How does a binder settle onto a surface that mixes oily side chains with charged ones? The nonpolar groups gain by leaving water, while the charges need partners to replace the water they lose. This site on the 2'-5' RNA ligase from Cyanophyceae poses both problems at once.

The target: MISTEPTLYFIALLPPEAIQEEVTGYKQHFAENYQTRQALKSPPHVTLQPPFEWEVQKQGLLEEFLRGFAEVRAPVPMVLSGFGSFPPRVVYINVKKTPELLLFQSELATDLNSSLGIYDPKSKGRSFSPHMTIAFKDLRRHHFNMGWAEFKDRELYYECSSSHLTLLVFQDRRWHICGQFPLKAQVAQPLAEPN

Our starting nanobody: EVQLVESGGGLVQPGRSLTLSCAASGFNFYFAYMGWYRQAPGKQRELVAAIFFEFTNYADSVKGRFTISRDNAKNSIYLQMNSLRPEDTALYYCAATLDWDTLDNYYWGQGTQVTVSS

A model of the two together, with the target as the first chain:
């Protein structure tokens, strides 16, 4: 028994609930037909900050930071467009690299590091590649080949917005939402011409 | 600095056993998706076995003969290789990633040679 199991968090954007239901359906389809269930251990999401250790007693500091970060920023537009894969074990929904999403992630990563000392050591020199995973980890190559063949040409297109920055905590081998922080700034619009 | 140090390779006769070890440091071992890969001369590197918490996954060619395991107290994973065949001859690599969504950005060890011959 590990008496000091670390507390692990990650930070993400979630799509609107109707899209979450559809994406969970894809995860369930893979579980039923291709024997992969690990993607069901989290809600549908686009990861902004990969898993990191944080003390549970200091979760309030993390929440305070995320609330402050979110309250001065607008909802993040997201474009979901088709399916992709990282052969031989990952199938995902493509998320386009829009300037708004890239800037949001870059600023979050920078501020997490400077304010809280949180960073992803593997990400040095690598660019952010947004996506929404529907099957991974416990997906075997044979089932990947079958599942990817089914999905590679399937159409999916959504223009949507994420209105909250979401914090997830790993507990009992699942990711649970432990905080959602509204993105409260108005969406940038051209100023009306003065008369 | 991330380090993955393999050991336990060697020359063995067909039908015998070996245990490979990989000691890890410089990252959060408990949450890493880890595995053993192998590369024979002239072939592409291939997955042998993967482990993530209690989940294990094996290549079809080794299923039933090889067992992957982990020891969180020693920050180590192991590969128990039974009933070795000449086809198992390869350079065996320990690999790890914390990038669960892409399963890329792997850290790799330098490898340990397993040679199965008469």
């Amino acid at each position: 028994m590990i008496s000091t199991e670390p507390t692990l968090y990650f930070i993400a954007l979630l799509p609107p609930e109707a899209i979450q239901e559809e994406v969970t359906g894809y995860k369930q389809h893979f579980a039923e037909n291709y024997q992969t269930r690990q993607a069901l251990k989290s809600p549908p999401h686009v990861t902004l900050q990969p898993p990191f250790e944080w003390e549970v007693q200091k979760q309030g500091l993390l929440e305070e930071f995320l609330r402050g970060f979110a309250e001065v920023r607008a909802p993040v537009p997201m474009v979901l467009s088709g399916f992709g894969s990282f052969p031989p074990r990952v199938v995902y929904i493509n998320v386009k690299k829009t300037p708004e999403l890239l800037l949001f992630q870059s600023e979050l990563a920078t501020d997490l590091n400077s304010s809280l000392g949180i960073y992803d050591p593997k990400s040095k020199g690598r660019s952010f590649s947004p996506h929404m995973t529907i099957a991974f980890k416990d997906l075997r190559r044979h089932h990947f080949n079958m599942g990817w063949a089914e999905f590679k040409d399937r159409e999916l297109y959504y223009e949507c917005s994420s209105s909250h920055l979401t914090l997830l905590v790993f507990q009992d081998r699942r990711w649970h939402i432990c905080g959602q922080f509204p993105l409260k700034a108005q969406v940038a619009q051209p100023l009306a011409e003065p008369n | 600095e991330v380090q993955l140090v393999e050991s336990g390779g060697g020359l063995v006769q067909p039908g015998r056993s070996l245990t490979l070890s990989c000691a890890a440091s410089g990252f959060n071992f408990y949450f890493a998706y880890m595995g053993w890969y192998r590369q024979a001369p002239g072939k592409q590197r291939e997955l042998v076995a993967a482990i993530f918490f209690e989940f294990t996954n094996y290549a079809d060619s080794v299923k039933g003969r090889f067992t992957i395991s982990r020891d969180n107290a020693k920050n180590s994973i192991y590969l128990q290789m039974n009933s070795l065949r000449p086809e198992d001859t390869a350079l065996y690599y320990c690999a790890a990633t914390l990038d669960w969504d892409t399963l890329d950005n792997y850290y790799w060890g330098q490898g340990t040679q397993v040679t199965v011959s008469s």

The structures here are modeled, so take every effect on binding as a prediction, with no measurement behind it. Residues are numbered sequentially along each chain, without an antibody scheme. Each mutation is made in the nanobody, on the best design so far, which we call the parent.

## Trial 1: Position 106

Is there any binding penalty from Tyr106Phe, in CDR3?

Result: Yes, a penalty is predicted. The tyrosine only grazes target Arg89, yet without its hydroxyl the variant cannot be placed with confidence. So faint a contact hardly explains the loss. We keep tyrosine.

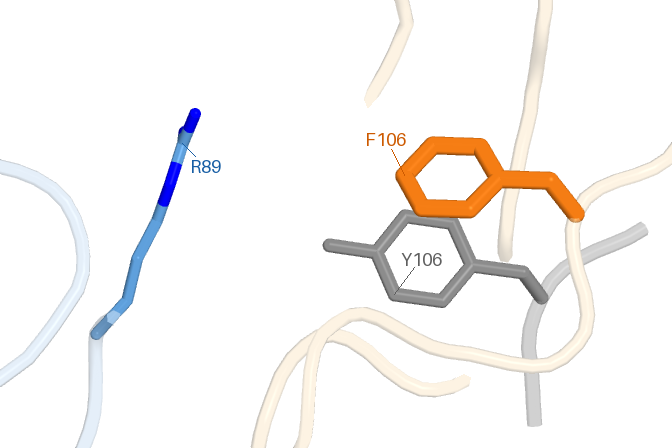
Tyr106Phe beside target Arg89, with the old side chain gray, the new one orange and the target blue. Only one of the repeated predictions is pictured each time, with dashes for its possible hydrogen bonds; the text follows the consensus of the predictions, so the two can differ.

## Trial 2: Position 98

So if I introduce Leu98Trp in CDR3, does binding go down?

Result: Yes, predicted binding drops. Leucine rests against target Lys122, whereas the tryptophan variant has no reliable pose. Perhaps the double ring is too bulky for this spot. Leucine stays.

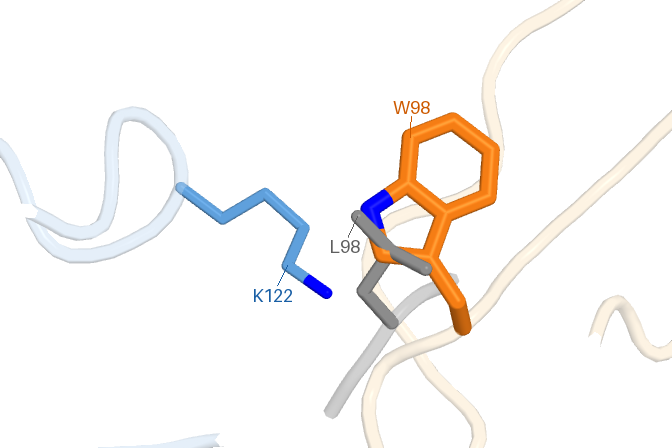
Leu98Trp beside target Lys122.

## Trial 3: Position 104

What should we expect from Asp104Leu, also in CDR3, relative to the parent?

Result: Modeled binding likely improves. Neither side chain touches the target steadily, so the contacts don't tell us why. Removing a charge may make the loop easier to draw out of water. Leu104 joins the parent.

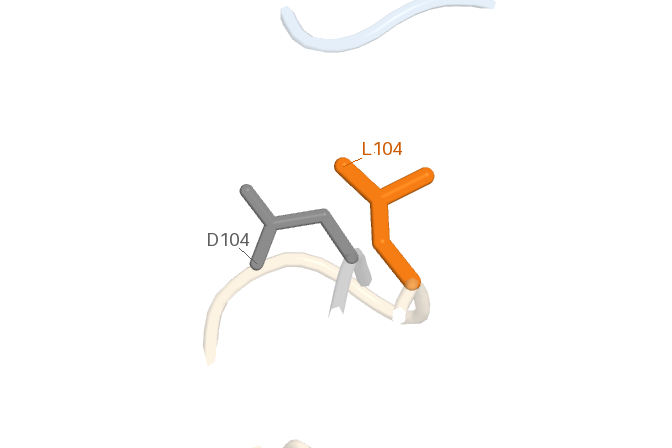
Asp104Leu, with no target residue close enough to draw.

## Trial 4: Position 28

Does Asn28His, in CDR1, carry a binding penalty?

Result: Yes, the prediction is worse. Both side chains lie against target Glu53 and hydrogen-bond to it, and histidine also reaches target Leu8. The loss is unexplained, and it warns us that an added contact need not help. We keep asparagine.

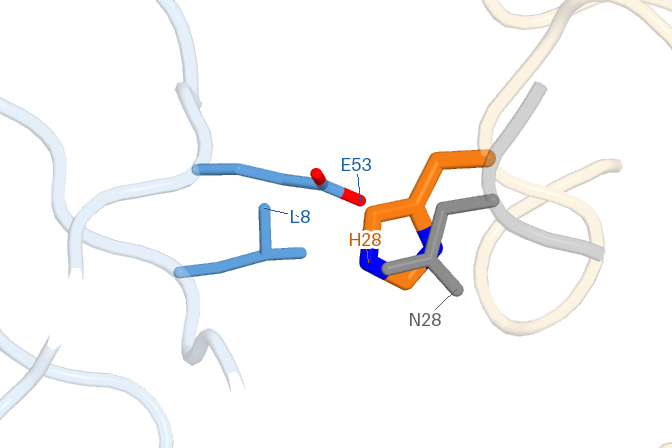
Asn28His with target Leu8 and Glu53.

## Trial 5: Position 55

If I make Phe55Asn in CDR2, does binding fall?

Result: Yes, predicted binding falls sharply. The ring lies against target Asp138 and Arg140, and with the small polar amide no trustworthy pose emerges. This parent's arrangement may depend on that packing, and the mutation is set aside.

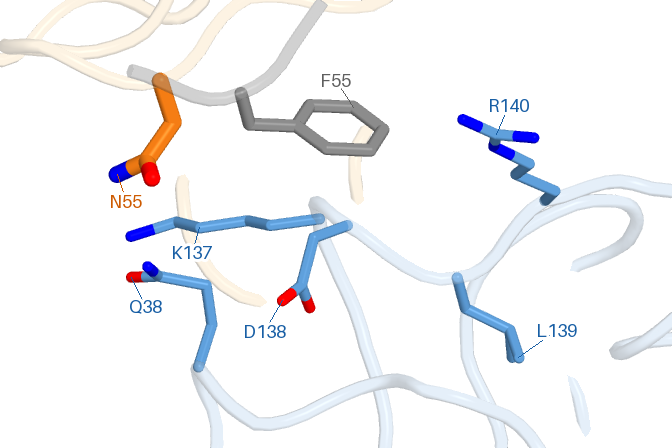
Phe55Asn with target Gln38, Lys137, Asp138, Leu139 and Arg140.

## Trial 6: Position 52

How should Phe52Lys, in CDR2, compare with the parent?

Result: Expected binding is much worse. Phenylalanine contacts target Gln38 and Lys137, while the lysine variant cannot be docked convincingly. A positive charge brought up to Lys137 would plausibly be repelled. The parent stands.

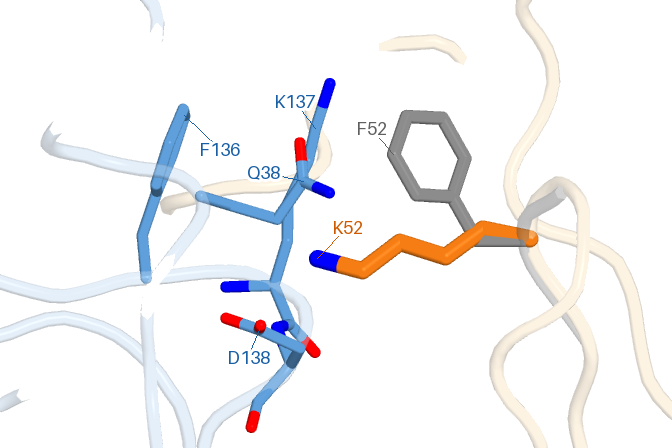
Phe52Lys laid onto the parent's pose, with target Gln38, Phe136, Lys137 and Asp138.

## Trial 7: Position 31

Any cost to binding from Phe31Asn, in CDR1?

Result: Yes, a large predicted cost. In this parent the ring sits on target Leu8 and Phe170, both nonpolar strand residues. With asparagine the pose becomes uncertain, probably because an amide covers that patch poorly. We leave the parent as it is.

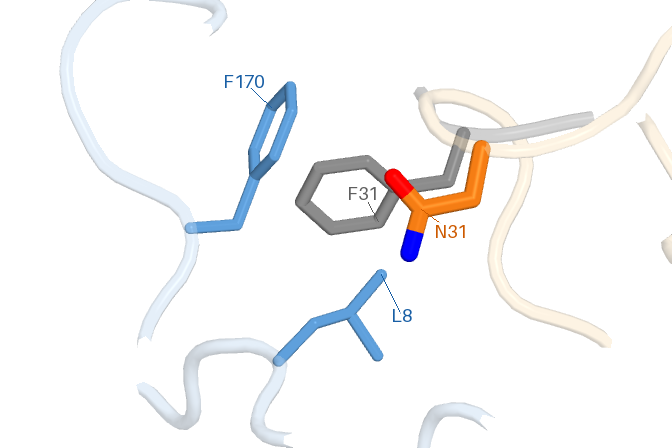
Phe31Asn laid onto the parent's pose, with target Leu8 and Phe170.

## Trial 8: Position 56

Suppose I introduce Thr56Val in CDR2: does binding go down?

Result: No, predicted binding holds about steady. This position hydrogen-bonds to target Arg140 through its backbone, and the bond survives the exchange of a side-chain hydroxyl for a methyl. With nothing gained, threonine stays.

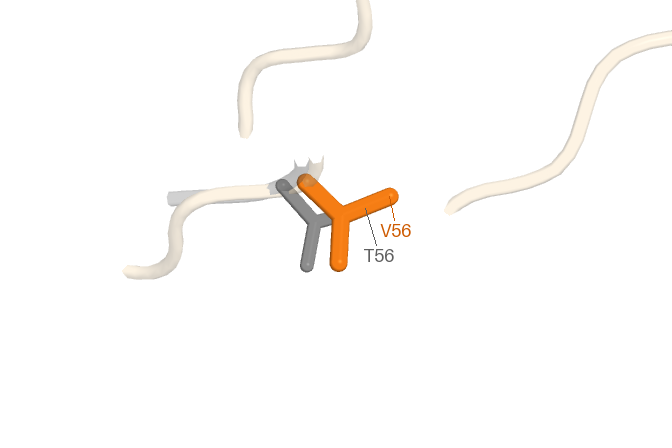
Thr56Val, with no target residue near enough to be drawn.

## Trial 9: Position 55

What is the expected outcome of Phe55Arg, in CDR2?

Result: Modeled binding is greatly impaired. The ring's packing against target Asp138 and Arg140 gives way to an unreliable pose. Arginine might pair with the aspartate, but target Lys137 and Arg140 may repel it. The parent is unchanged.

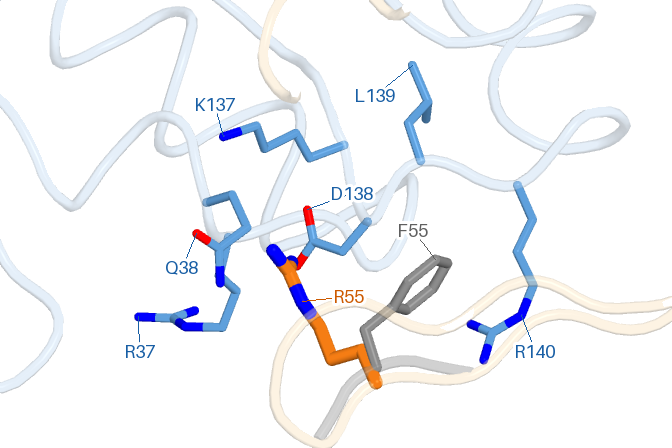
Phe55Arg laid onto the parent's pose, with target Arg37, Gln38 and Lys137 through Arg140.

## Trial 10: Position 52

Is there a binding penalty from Phe52Asp, in CDR2?

Result: None; the prediction is a bonus. Where phenylalanine leans on target Gln38 and Lys137, aspartate forms a salt bridge with Lys137. Set beside the lysine variant, this suggests that the sign of the charge matters.

The pose also shifts. Binder Glu54 gains its own salt bridge to Lys137, and binder Tyr30 and Phe53 reach target Leu8. Meanwhile binder Asn28 loses its hydrogen bond to target Glu53, binder Phe31 leaves target Phe170, and binder Tyr33 draws back from Lys137. We carry Asp52 forward.

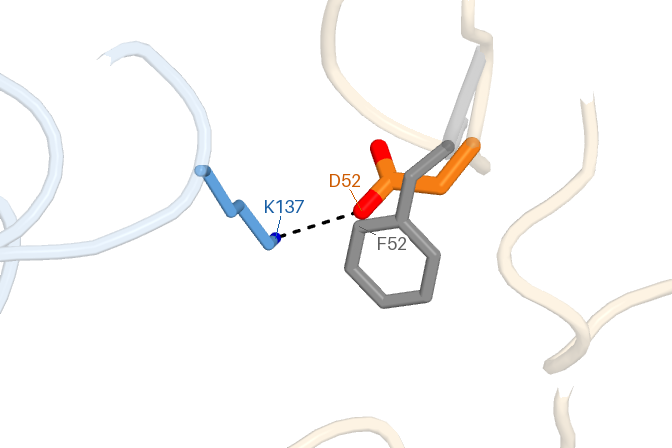
Phe52Asp beside target Lys137, with the old binder laid onto the new pose.

## Trial 11: Position 33

If I now make Tyr33Lys in CDR1, does binding drop?

Result: Yes, computed binding drops steeply. Tyrosine only brushes target Lys137, but the lysine variant finds no dependable placement. The new charge may repel Lys137 or compete for its acidic partners. We keep tyrosine.

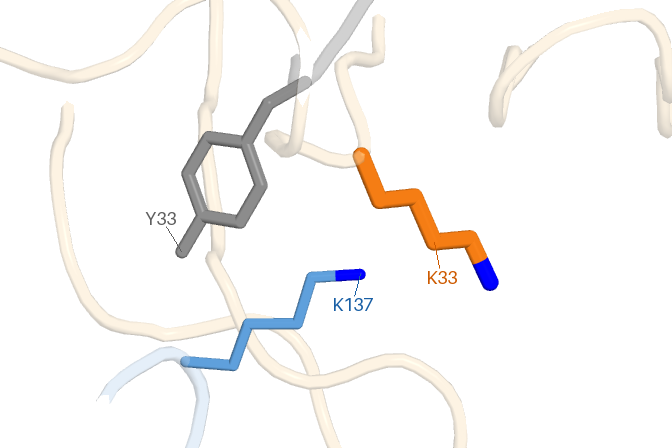
Tyr33Lys beside target Lys137.

## Trial 12: Position 103

Where should Leu103His, in CDR3, stand against the parent?

Result: Predicted binding is likely impaired. Leucine nestles against target Arg89, Val90 and Lys137. Histidine keeps the basic neighbors but loses Val90, and that nonpolar contact may be worth more than the salt bridge gained between binder Glu54 and target Arg173. Leucine stays.

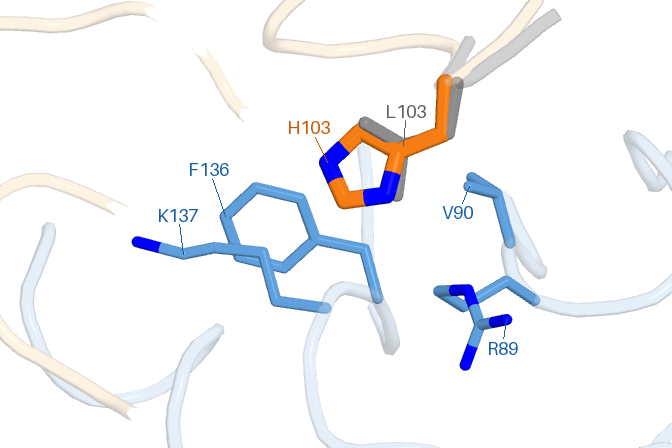
Leu103His with target Arg89, Val90, Phe136 and Lys137.

## Trial 13: Position 31

Does binding pay a price for Phe31Thr, in CDR1?

Result: No, it is predicted to gain. The ring sits against target Leu8 and Pro51, which threonine only skims, and binder Trp100 loses contact with target Phe136. These losses don't explain an improvement. Recall, though, that asparagine was tried before the pose shifted; having left target Phe170, the ring may be dispensable. Thr31 enters the parent.

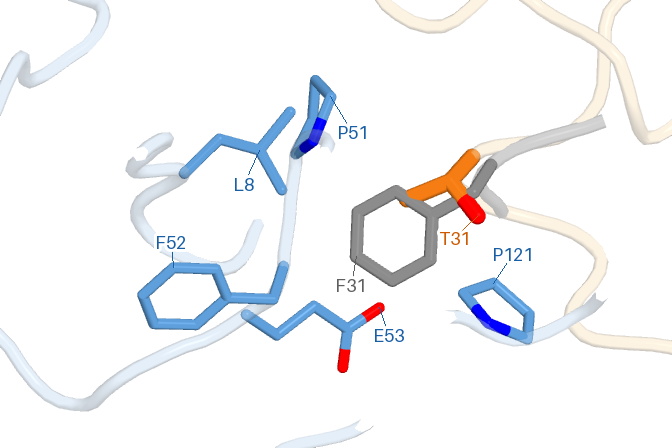
Phe31Thr with the target's Leu8, Pro51, Phe52, Glu53 and Pro121.

## Trial 14: Position 30

And if I introduce Tyr30Ser in CDR1, does binding go down?

Result: Yes, modeled binding declines. Tyrosine spans target Pro6, Leu8 and Glu53. Serine adds a hydrogen bond to Glu53, and binder Trp100 regains target Phe136, but the Leu8 contact is lost. The ring's reach seems to matter more, and we keep it.

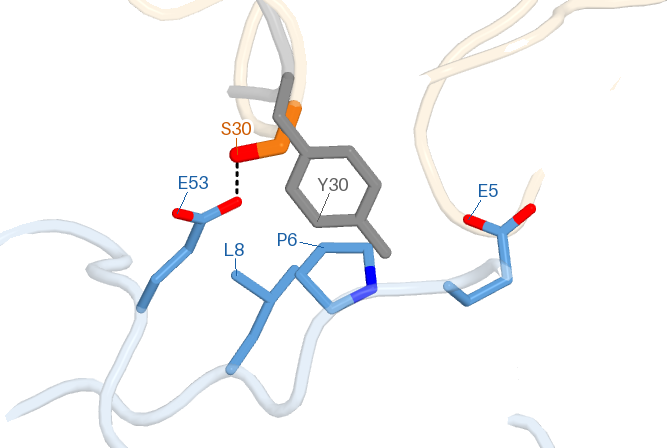
Tyr30Ser with target Glu5, Pro6, Leu8 and Glu53.

## Trial 15: Position 103

What do we expect of Leu103Asp, in CDR3?

Result: Predicted binding is far weaker. Leucine's seat on target Arg89, Val90 and Lys137 is replaced by no clear pose at all. Despite the nearby positive charges, this spot appears to want a nonpolar partner for the valine and the hydrocarbon stems of arginine and lysine, as histidine also suggests. Leucine remains.

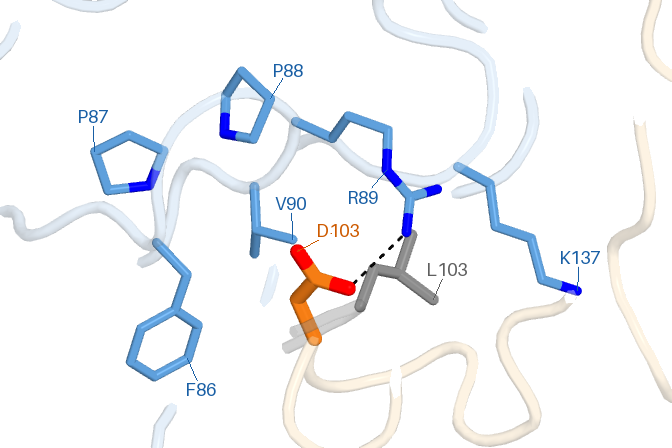
Leu103Asp with target Phe86 through Val90 and Lys137.

## Trial 16: Position 28

Any binding penalty from Asn28Ala, in CDR1?

Result: None is predicted, and no bonus either. Asparagine now only grazes target Glu53 and Pro121, so there is probably little to lose. Alanine makes no lasting contact, while binder Trp100 picks up target Phe136. The parent keeps asparagine.

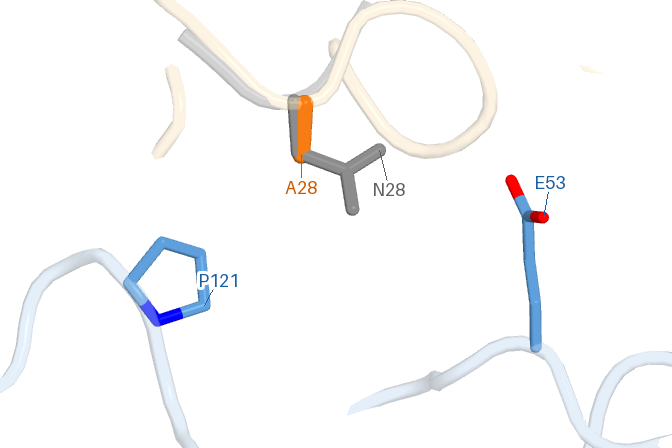
Asn28Ala with target Glu53 and Pro121.

## Trial 17: Position 55

If I make Phe55Gly in CDR2, does binding go down?

Result: No, predicted binding goes up. The ring contacts target Gln38, Lys137 and Asp138, whereas glycine just brushes target Arg173. Elsewhere, binder Tyr33 settles on Lys137 and binder Phe53 on target Pro51, and binder Glu54 trades a salt bridge with target Lys41 for a hydrogen bond to Gln38.

Glycine's small size and flexibility may let its neighbors fit better. Asparagine and arginine were tried in the earlier pose, so we cannot separate side chain from setting. Gly55 is kept.

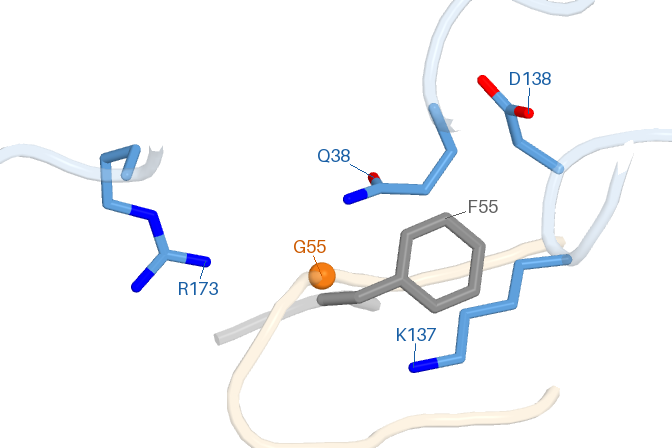
Phe55Gly with target Gln38, Lys137, Asp138 and Arg173.

## What does this target want?

The best design is Phe31Thr + Phe52Asp + Phe55Gly + Asp104Leu. It is predicted to bind far better than the start, and its interface is modeled with confidence.

Its sequence: EVQLVESGGGLVQPGRSLTLSCAASGFNFYTAYMGWYRQAPGKQRELVAAIDFEGTNYADSVKGRFTISRDNAKNSIYLQMNSLRPEDTALYYCAATLDWDTLLNYYWGQGTQVTVSS

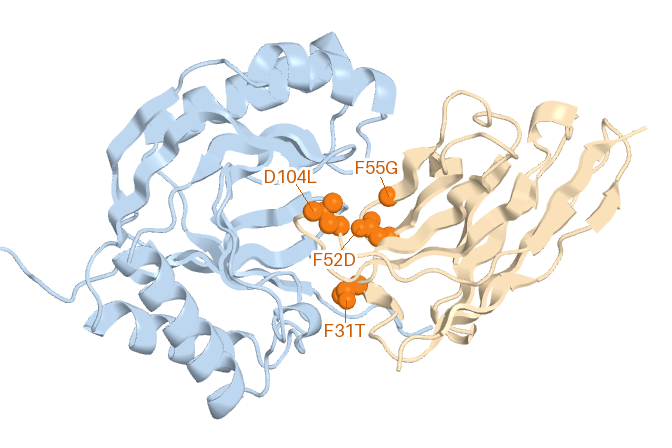
The whole final complex, with the target pale blue, the binder pale orange and side chains that differ from the start as orange spheres.

The predictions favor acids placed where they can meet the target's positive charges. Binder Asp52 and Glu54 both pair with target Lys137, binder Asp60 with target Arg140, and binder Asp99 with target Arg126, though only position 52 was varied.

They also favor nonpolar cover for nonpolar patches. Binder Trp100 lies across target Phe10, Thr47, Pro51, Phe136 and Trp175, and binder Phe53 across target Leu8, Pro51, Phe170 and Trp175; both look central, though neither was mutated. The trials support keeping the binder's leucines at 98 and 103 and its tyrosines at 30, 33 and 106. They prefer leucine at 104, which ends up against target Phe86. With Asp52 in place, they favor a small threonine at 31 and glycine at 55, while 28 tolerates alanine and, in the earlier pose, 56 tolerates valine.

They argue against lysine at binder positions 33 and 52, histidine at 28, and polar or acidic replacements at 103. In the earlier pose they also disfavor asparagine at 31 or 55 and arginine at 55. Judge each side chain by the atoms it will meet, and when the pose moves, ask again what each position needs.